Scientist: How does a small helical binder cover a surface where greasy side chains lie among charges and histidines? That is the problem posed by this site on kelch-like protein 40a from Saccostrea.

The target is: MRKMENLTAEPRTTHTEATDQFPEEPGVTDIAFVVEGKKLYTVKSVLALASPVFKSLFFSDFKEKNATEIELPGKKYEPFKNFLMCLSPNEYLDLKDDVIEDILPLANEYQVISMIKTCEAWLLKEIDLKKAKKRTMICDLEFLLKFYYYSGEYDLPNLRKRTLACLVPFTLSSCKQIEKYYGRLTDKDKLELFEARIEKLDSLHSGSTTCHSKHSHFLQHASTTGVKTINGPPGIMSGGLYLSSTTPRH

The starting minibinder is: MSPIDELEDFVIDIEELLAKFLNRLFDDDDDDDDDDDWDDDAEEMLSQYSRLRSIMQPLLRRLR

Predicted complex (target, then binder):
Amino acid sequence: MRKMENLTAEPRTTHTEATDQFPEEPGVTDIAFVVEGKKLYTVKSVLALASPVFKSLFFSDFKEKNATEIELPGKKYEPFKNFLMCLSPNEYLDLKDDVIEDILPLANEYQVISMIKTCEAWLLKEIDLKKAKKRTMICDLEFLLKFYYYSGEYDLPNLRKRTLACLVPFTLSSCKQIEKYYGRLTDKDKLELFEARIEKLDSLHSGSTTCHSKHSHFLQHASTTGVKTINGPPGIMSGGLYLSSTTPRH
Amino acid sequence: MSPIDELEDFVIDIEELLAKFLNRLFDDDDDDDDDDDWDDDAEEMLSQYSRLRSIMQPLLRRLR
């Protein structure tokens, strides 16, 4: 028998697949998720501690109680793997825009409240960082509408309050022009956005406790607190109601 | 037109009217309206605001 050098299959240097992050470990792993034909092995009790949905699935009278594999035909592999990494005690995942967009829908679906709160905290911090980086009090309108949309889709009350406050200075007409996110808002989302604006207008209408003149008090509040002017916080007011081209006469 | 779309249009109209007021505060040239254009615009603003509130209350009750 000839000694063969069968080690000569030319290796194309390929990336190691991320599937190695959730390998089968006999005596440790007890469930596999099949996502896009790939297996992700993990532990039922770890998932159940984090998620009441997985707790019910694996530890009640459902058929999955004794399952060793679960197919997820509608899921994408990388988002689901990232989701499992965030639930794993010995994995680290750096939160970024694209990772948050992978994780947040899954955390909502599987009711992982701690992860939803972590994602919301990250999104709130991102608003503050964008303001600080631009040295302005005002974020980009499209970015704010995206986060307002997330706040409704995933029930993020602190993000919702913050984005509503940041959106009010922009005209509703300019918000409406951002069809990518404004067009996806529900009637409830729109009504809350309108209410925040109307509350600002109510403040202008009733802001004077002493009635010198209705017209004088209304206009004084409109100039200082209503719709933002160019003399408001520095920065870009994309599509906002700002009067940068107008100068008062003395 | 749906009630939410109607409310949207009124909010836009109110904000446009407010922009006209702010433009007048910062306009330094025009004296052909040397009388009470401020008063006329303020009256229109108050009228539109009152109309918005009358439409909004029933709509809020239906959508909540």

Colleague: Every structure and outcome here is computed, with no binder made or measured. The binder's residues run to 64, so higher numbers belong to the target. Its first helix lies against Leu172, Phe194 and Arg197, and its second against Ile198, Asp202 and His205. Each variant builds on the incumbent, the best design so far, and is compared with it.

Scientist: Is leucine in place of Met45 expected to enhance or reduce affinity?

Colleague: Expected to do neither, so the incumbent stays. This second-helix position loses its packing against Phe218, and Leu22 leaves Val227. Both contacts seem dispensable.

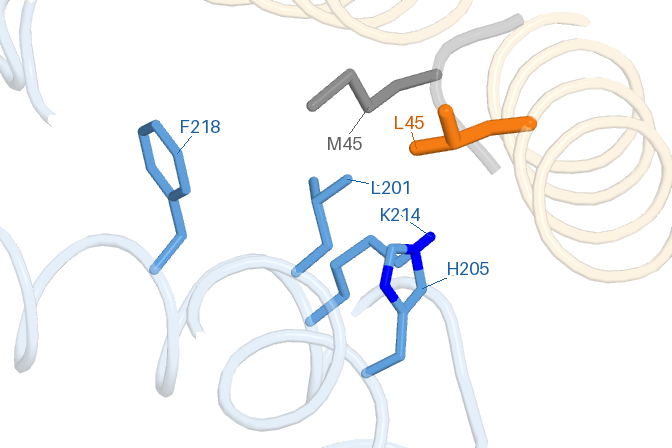
Leucine in place of Met45, with the old side chain gray, the new one orange, and target residues including His205 and Phe218 blue. Only one of the repeated predictions is pictured each time, with dashes for its possible hydrogen bonds; a bond that most other predictions lack is treated as absent in the text.

Scientist: Evaluate tyrosine in place of Phe21: better binder, worse or equivalent?

Colleague: Predicted to be equivalent, and not kept. With a hydroxyl added, this first-helix ring no longer rests on Phe218. Leu18 takes up that contact, perhaps compensating, while Leu22 again leaves Val227.

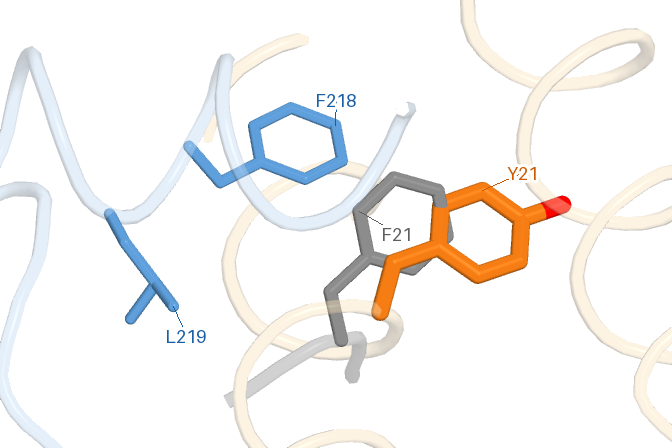
Tyrosine in place of Phe21, with target Phe218 and Leu219.

Scientist: How is recognition affected by alanine in place of Glu15, glutamine in place of Leu18 and arginine in place of Met45?

Colleague: Predicted recognition suffers greatly. In the incumbent, Glu15 on the first helix hydrogen-bonds to the Leu172 backbone and forms a salt bridge with Arg197, neither of which alanine can do. The other edits make greasy positions polar. No reliable pose emerges, and no single edit can be blamed.

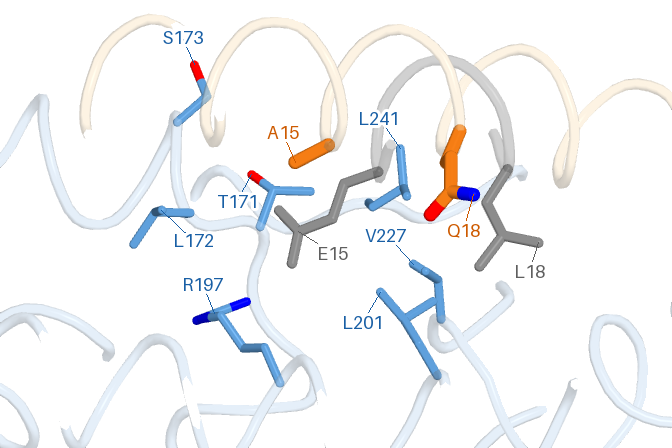
Alanine in place of Glu15 and glutamine in place of Leu18, laid onto the incumbent's pose, with target Leu172, Arg197 and Leu201.

Scientist: Do histidine in place of Glu15, arginine in place of Ala19 and lysine in place of Arg53 strengthen or weaken binding?

Colleague: They are predicted to weaken it sharply, again leaving the pose uncertain. Histidine lacks the negative charge that suits Arg197. Ala19 only grazes Leu241, and lysine could in principle keep Arg53's salt bridge to Asp202, so I suspect position 15 most.

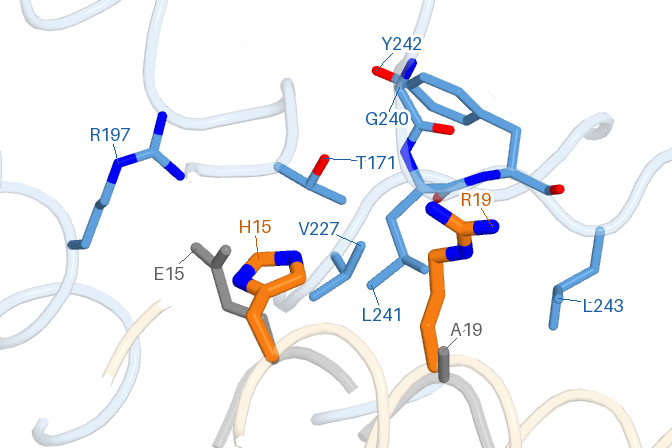
Histidine in place of Glu15 and arginine in place of Ala19, laid onto the incumbent's pose, with target Thr171, Arg197 and Leu241.

Scientist: Should phenylalanine in place of Leu46 enhance or reduce affinity?

Colleague: It is expected to enhance it, and this variant becomes the incumbent. Leucine on the second helix hardly reaches His205, whereas the ring packs against both His205 and Phe218 as the pose shifts. The broader aromatic surface probably helps in this arrangement.

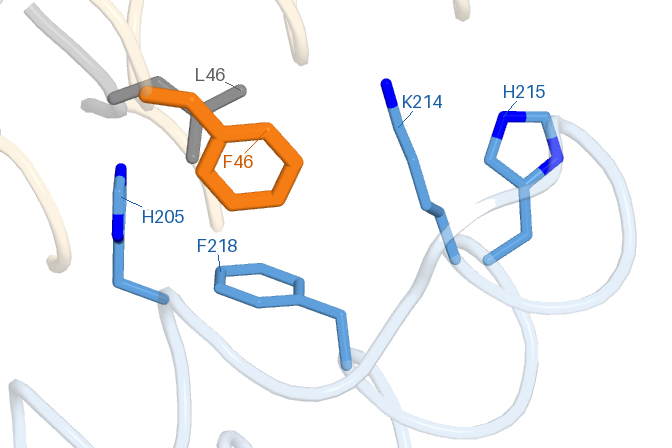
Phenylalanine in place of Leu46, with target His205 and Phe218.

Scientist: Evaluate methionine in place of Leu7, valine in place of Glu15 and isoleucine in place of Leu18.

Colleague: A far worse binder by prediction, with no dependable pose. The incumbent's Leu7 rests on Phe194, and its Leu18 on Leu204 and Phe218. Both stay hydrophobic, while valine cannot make Glu15's polar bonds, which is the likelier cause.

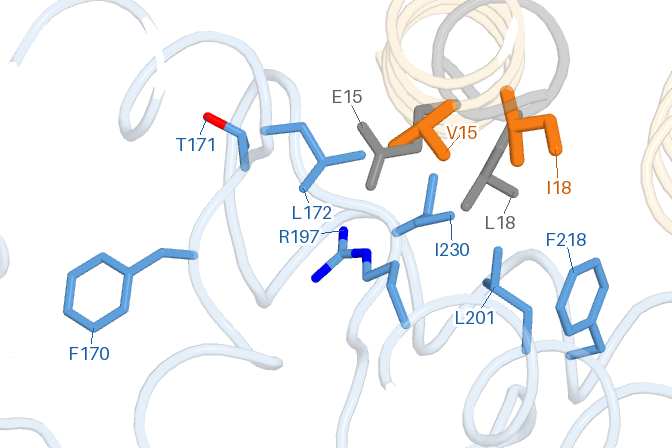
Valine in place of Glu15 and isoleucine in place of Leu18, with target Leu172, Arg197 and Phe218.

Scientist: I wonder what leucine in place of Asp39 does to recognition.

Colleague: Modelled recognition looks essentially the same, so Asp39 stays. Leucine settles against His215, which aspartate only brushes, and the pose shifts. An added contact need not bring a gain.

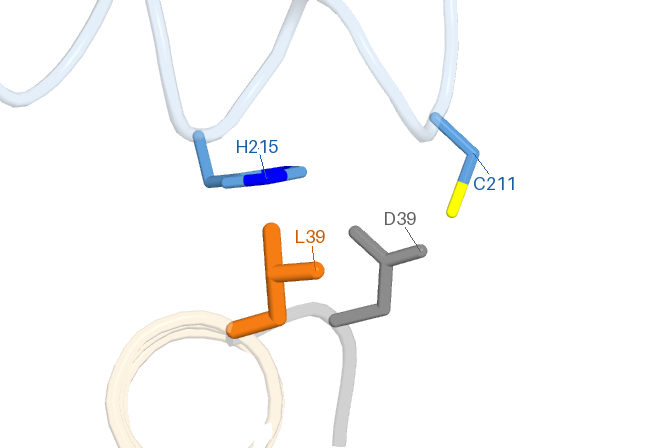
Leucine in place of Asp39, with target Cys211 and His215.

Scientist: Is binding strengthened or weakened by arginine in place of Asn23, glycine in place of Trp38 and leucine in place of Phe46?

Colleague: Predicted to be strengthened, and all three edits pass into the new incumbent. Trp38's packing and hydrogen bond with His215 disappear, the binder shifts, and Leu25 meets that histidine instead. The restored Leu46 lies against His205, Ser208 and His212, its backbone hydrogen-bonding to His205. Neither Arg23 nor Gly38 holds a lasting target contact. Removing the bulky tryptophan may permit the new seating, but no variant isolates that edit.

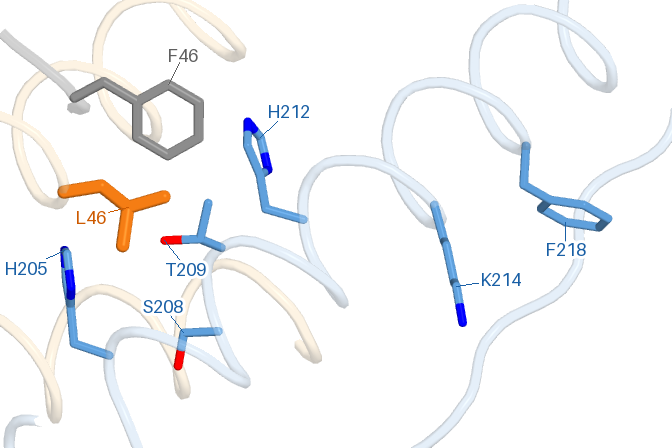
Leucine in place of Phe46, with target His205, Ser208 and His212.

Scientist: Are valine in place of Ile4, aspartate in place of Glu15 and phenylalanine in place of Met56 affinity-enhancing or affinity-reducing?

Colleague: Expected to be strongly reducing. Val4 loses Leu191. Asp15 keeps the bonds to Arg197 and the Leu172 backbone, but loses glutamate's packing and its bond to the Ser173 backbone. Phe56 touches Phe194 as well as Ile198, while in the shifted pose Val11 leaves Arg197 and Ile198. Any of the edits could contribute.

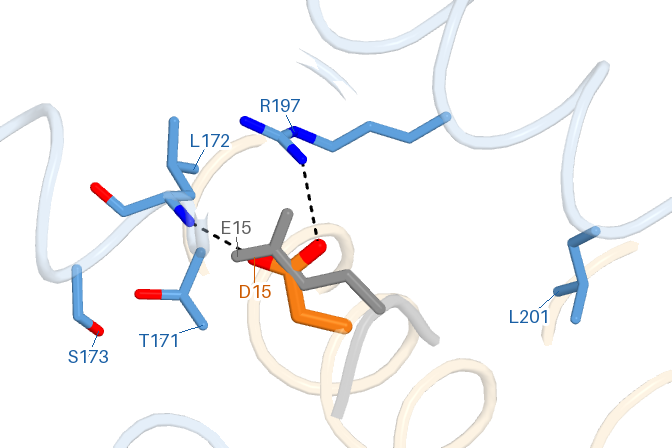
Aspartate in place of Glu15, with target Leu172, Ser173 and Arg197.

Scientist: Better, worse or equivalent: tyrosine in place of Asp35, glutamine in place of Asp36 and phenylalanine in place of Leu46?

Colleague: Computed to be equivalent, so the incumbent stands. Positions 35 and 36 have no stable hold on the target before or after. Phe46 meets His205, Thr209 and His212 but lacks the backbone hydrogen bond, and contacts elsewhere are traded. The ring's earlier advantage seems to depend on its surroundings.

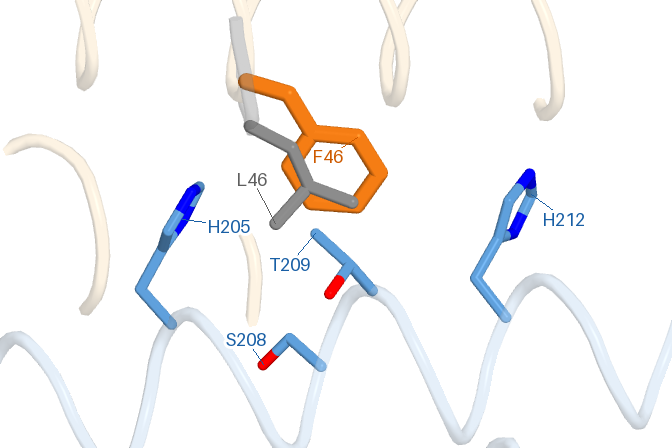
Phenylalanine in place of Leu46, with target His205, Thr209 and His212.

Scientist: Help me understand recognition with glutamine in place of Leu25, leucine in place of Asp39 and phenylalanine in place of Met56.

Colleague: It is predicted to suffer badly. Leu25 sits against Cys211 and His215, whereas polar glutamine only skims His215 and Leu219. Leu39 finds no steady partner. Phe56 keeps Ile198, but the binder moves and both Val11 and Leu60 lose that residue, which suggests disturbed hydrophobic packing.

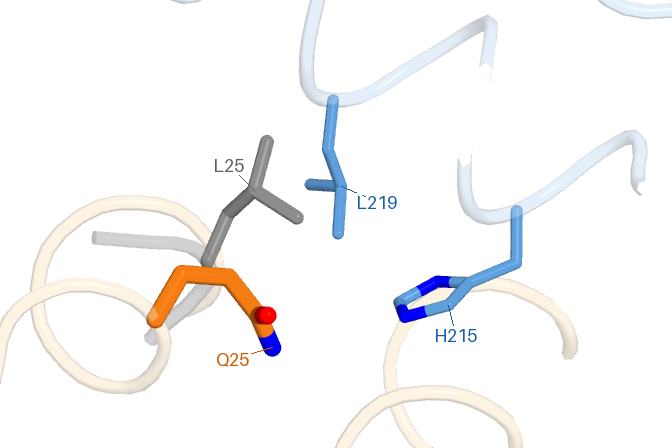
Glutamine in place of Leu25, with the old binder laid onto the new pose beside target His215 and Leu219.

Scientist: Do valine in place of Leu18, leucine in place of Phe26 and proline in place of Glu43 strengthen or weaken binding?

Colleague: Neither; predicted binding stays about the same, and the edits are dropped. Val18 keeps Leu201 but loses Leu204 and His205, while Leu26 gives up the ring's contact with Gly232 and Pro233 in a target loop. Position 43 loses only a glancing touch on His212, though proline usually strains a helix. The contacts don't explain why so much is tolerated.

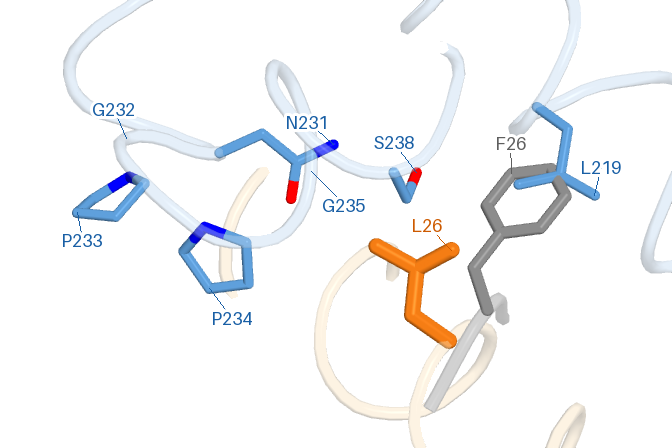
Leucine in place of Phe26, with target Asn231, Gly232 and Pro233.

Scientist: Would alanine in place of Val11, aspartate in place of Glu15 and threonine in place of Ser50 enhance or reduce affinity?

Colleague: A large reduction is expected. Alanine keeps Leu172 but loses valine's contacts with Arg197 and Ile198. Asp15 retains the salt bridge, and Thr50 loses only a faint touch on His205. As the pose shifts, Ile4, Ile12 and Ile14 also shed contacts, so a poorer fit of the first helix is plausible, despite new packing further along it.

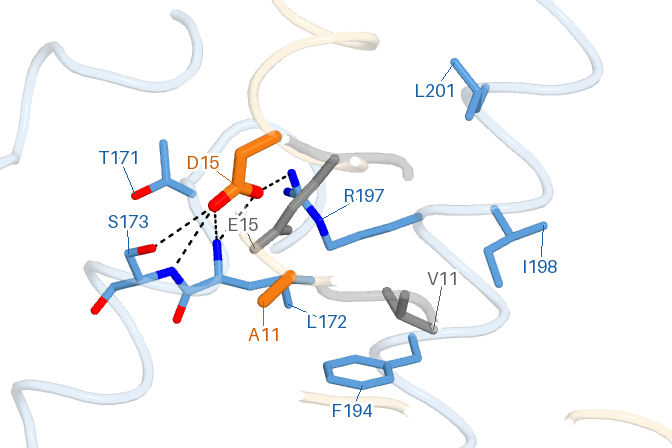
Aspartate in place of Glu15 and alanine in place of Val11, with target Leu172, Arg197 and Ile198.

Scientist: Evaluate aspartate in place of Glu15 alone.

Colleague: A worse binder, as modelled. Aspartate, one methylene shorter, still bonds to the backbone of Leu172 and Ser173 but loses Arg197 and Leu201. The salt bridge survives in the other aspartate variants, yet all lose this position's contact with Leu201. I infer that glutamate's length lets it satisfy all these partners together.

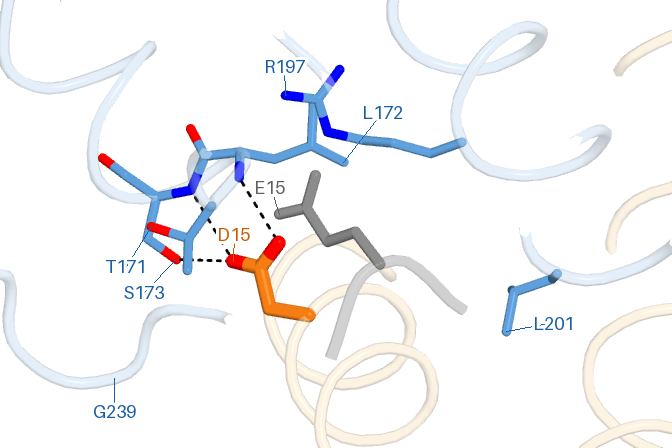
Aspartate in place of Glu15, with target Leu172, Ser173, Arg197 and Leu201.

Scientist: What does phenylalanine in place of Met56 do to recognition by itself?

Colleague: Predicted recognition suffers greatly. Either side chain touches Ile198, but with the ring the pose shifts: Leu25 leaves His215, Tyr49 stops packing against Leu201, and Leu46 loses its backbone bond. A rigid ring may fit poorly where flexible methionine adapts. This edit could account for much of the loss in both combinations containing it.

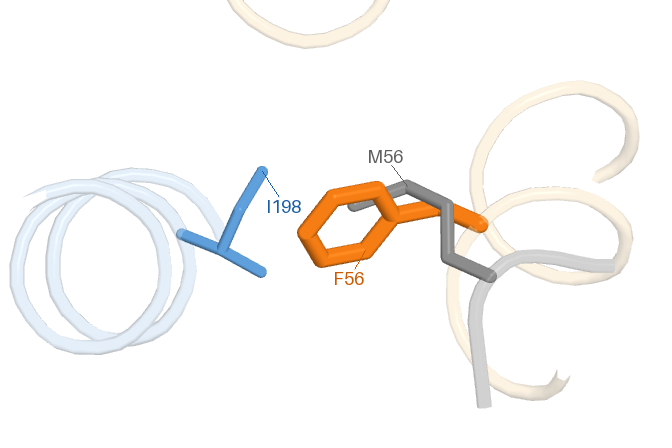
Phenylalanine in place of Met56, with target Ile198.

Scientist: Which design comes out best overall?

Colleague: The one with arginine in place of Asn23 and glycine in place of Trp38, with position 46 back at leucine. It is predicted to bind far better than the start, and its interface is modelled with confidence.

Its sequence is: MSPIDELEDFVIDIEELLAKFLRRLFDDDDDDDDDDDGDDDAEEMLSQYSRLRSIMQPLLRRLR

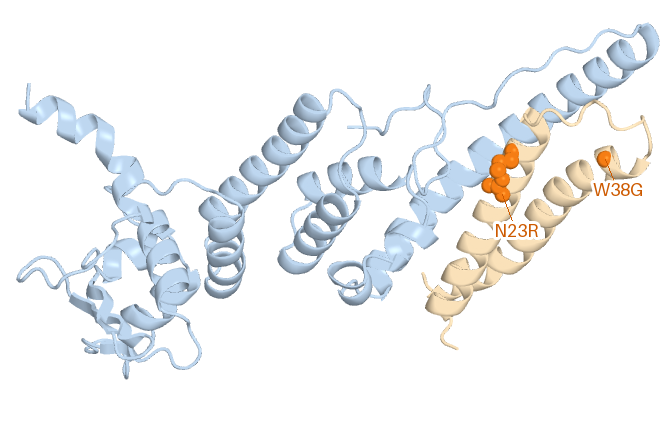
The final complex, with the target pale blue, the binder pale orange, and the changed positions 23 and 38 as orange spheres.

Scientist: So what does this target want from a binder?

Colleague: The predictions favor glutamate at 15, reaching both Arg197 and the backbone of Leu172 and Ser173, and flexible methionine at 56 against Ile198. Around them, aliphatic side chains at 4, 7, 11 and 14 cover the surface formed by Leu172, Leu191, Phe194 and Leu201. Glu8 pairs with Lys176, Tyr49 and Arg53 with Asp202, and Arg64 with Glu195, though none of these supporting positions is varied alone. Near His205, position 46 accepts leucine or phenylalanine depending on context, while edits at 21, 39 and 45 alone change little. The predictions argue against shortening or neutralizing Glu15, and against phenylalanine at 56.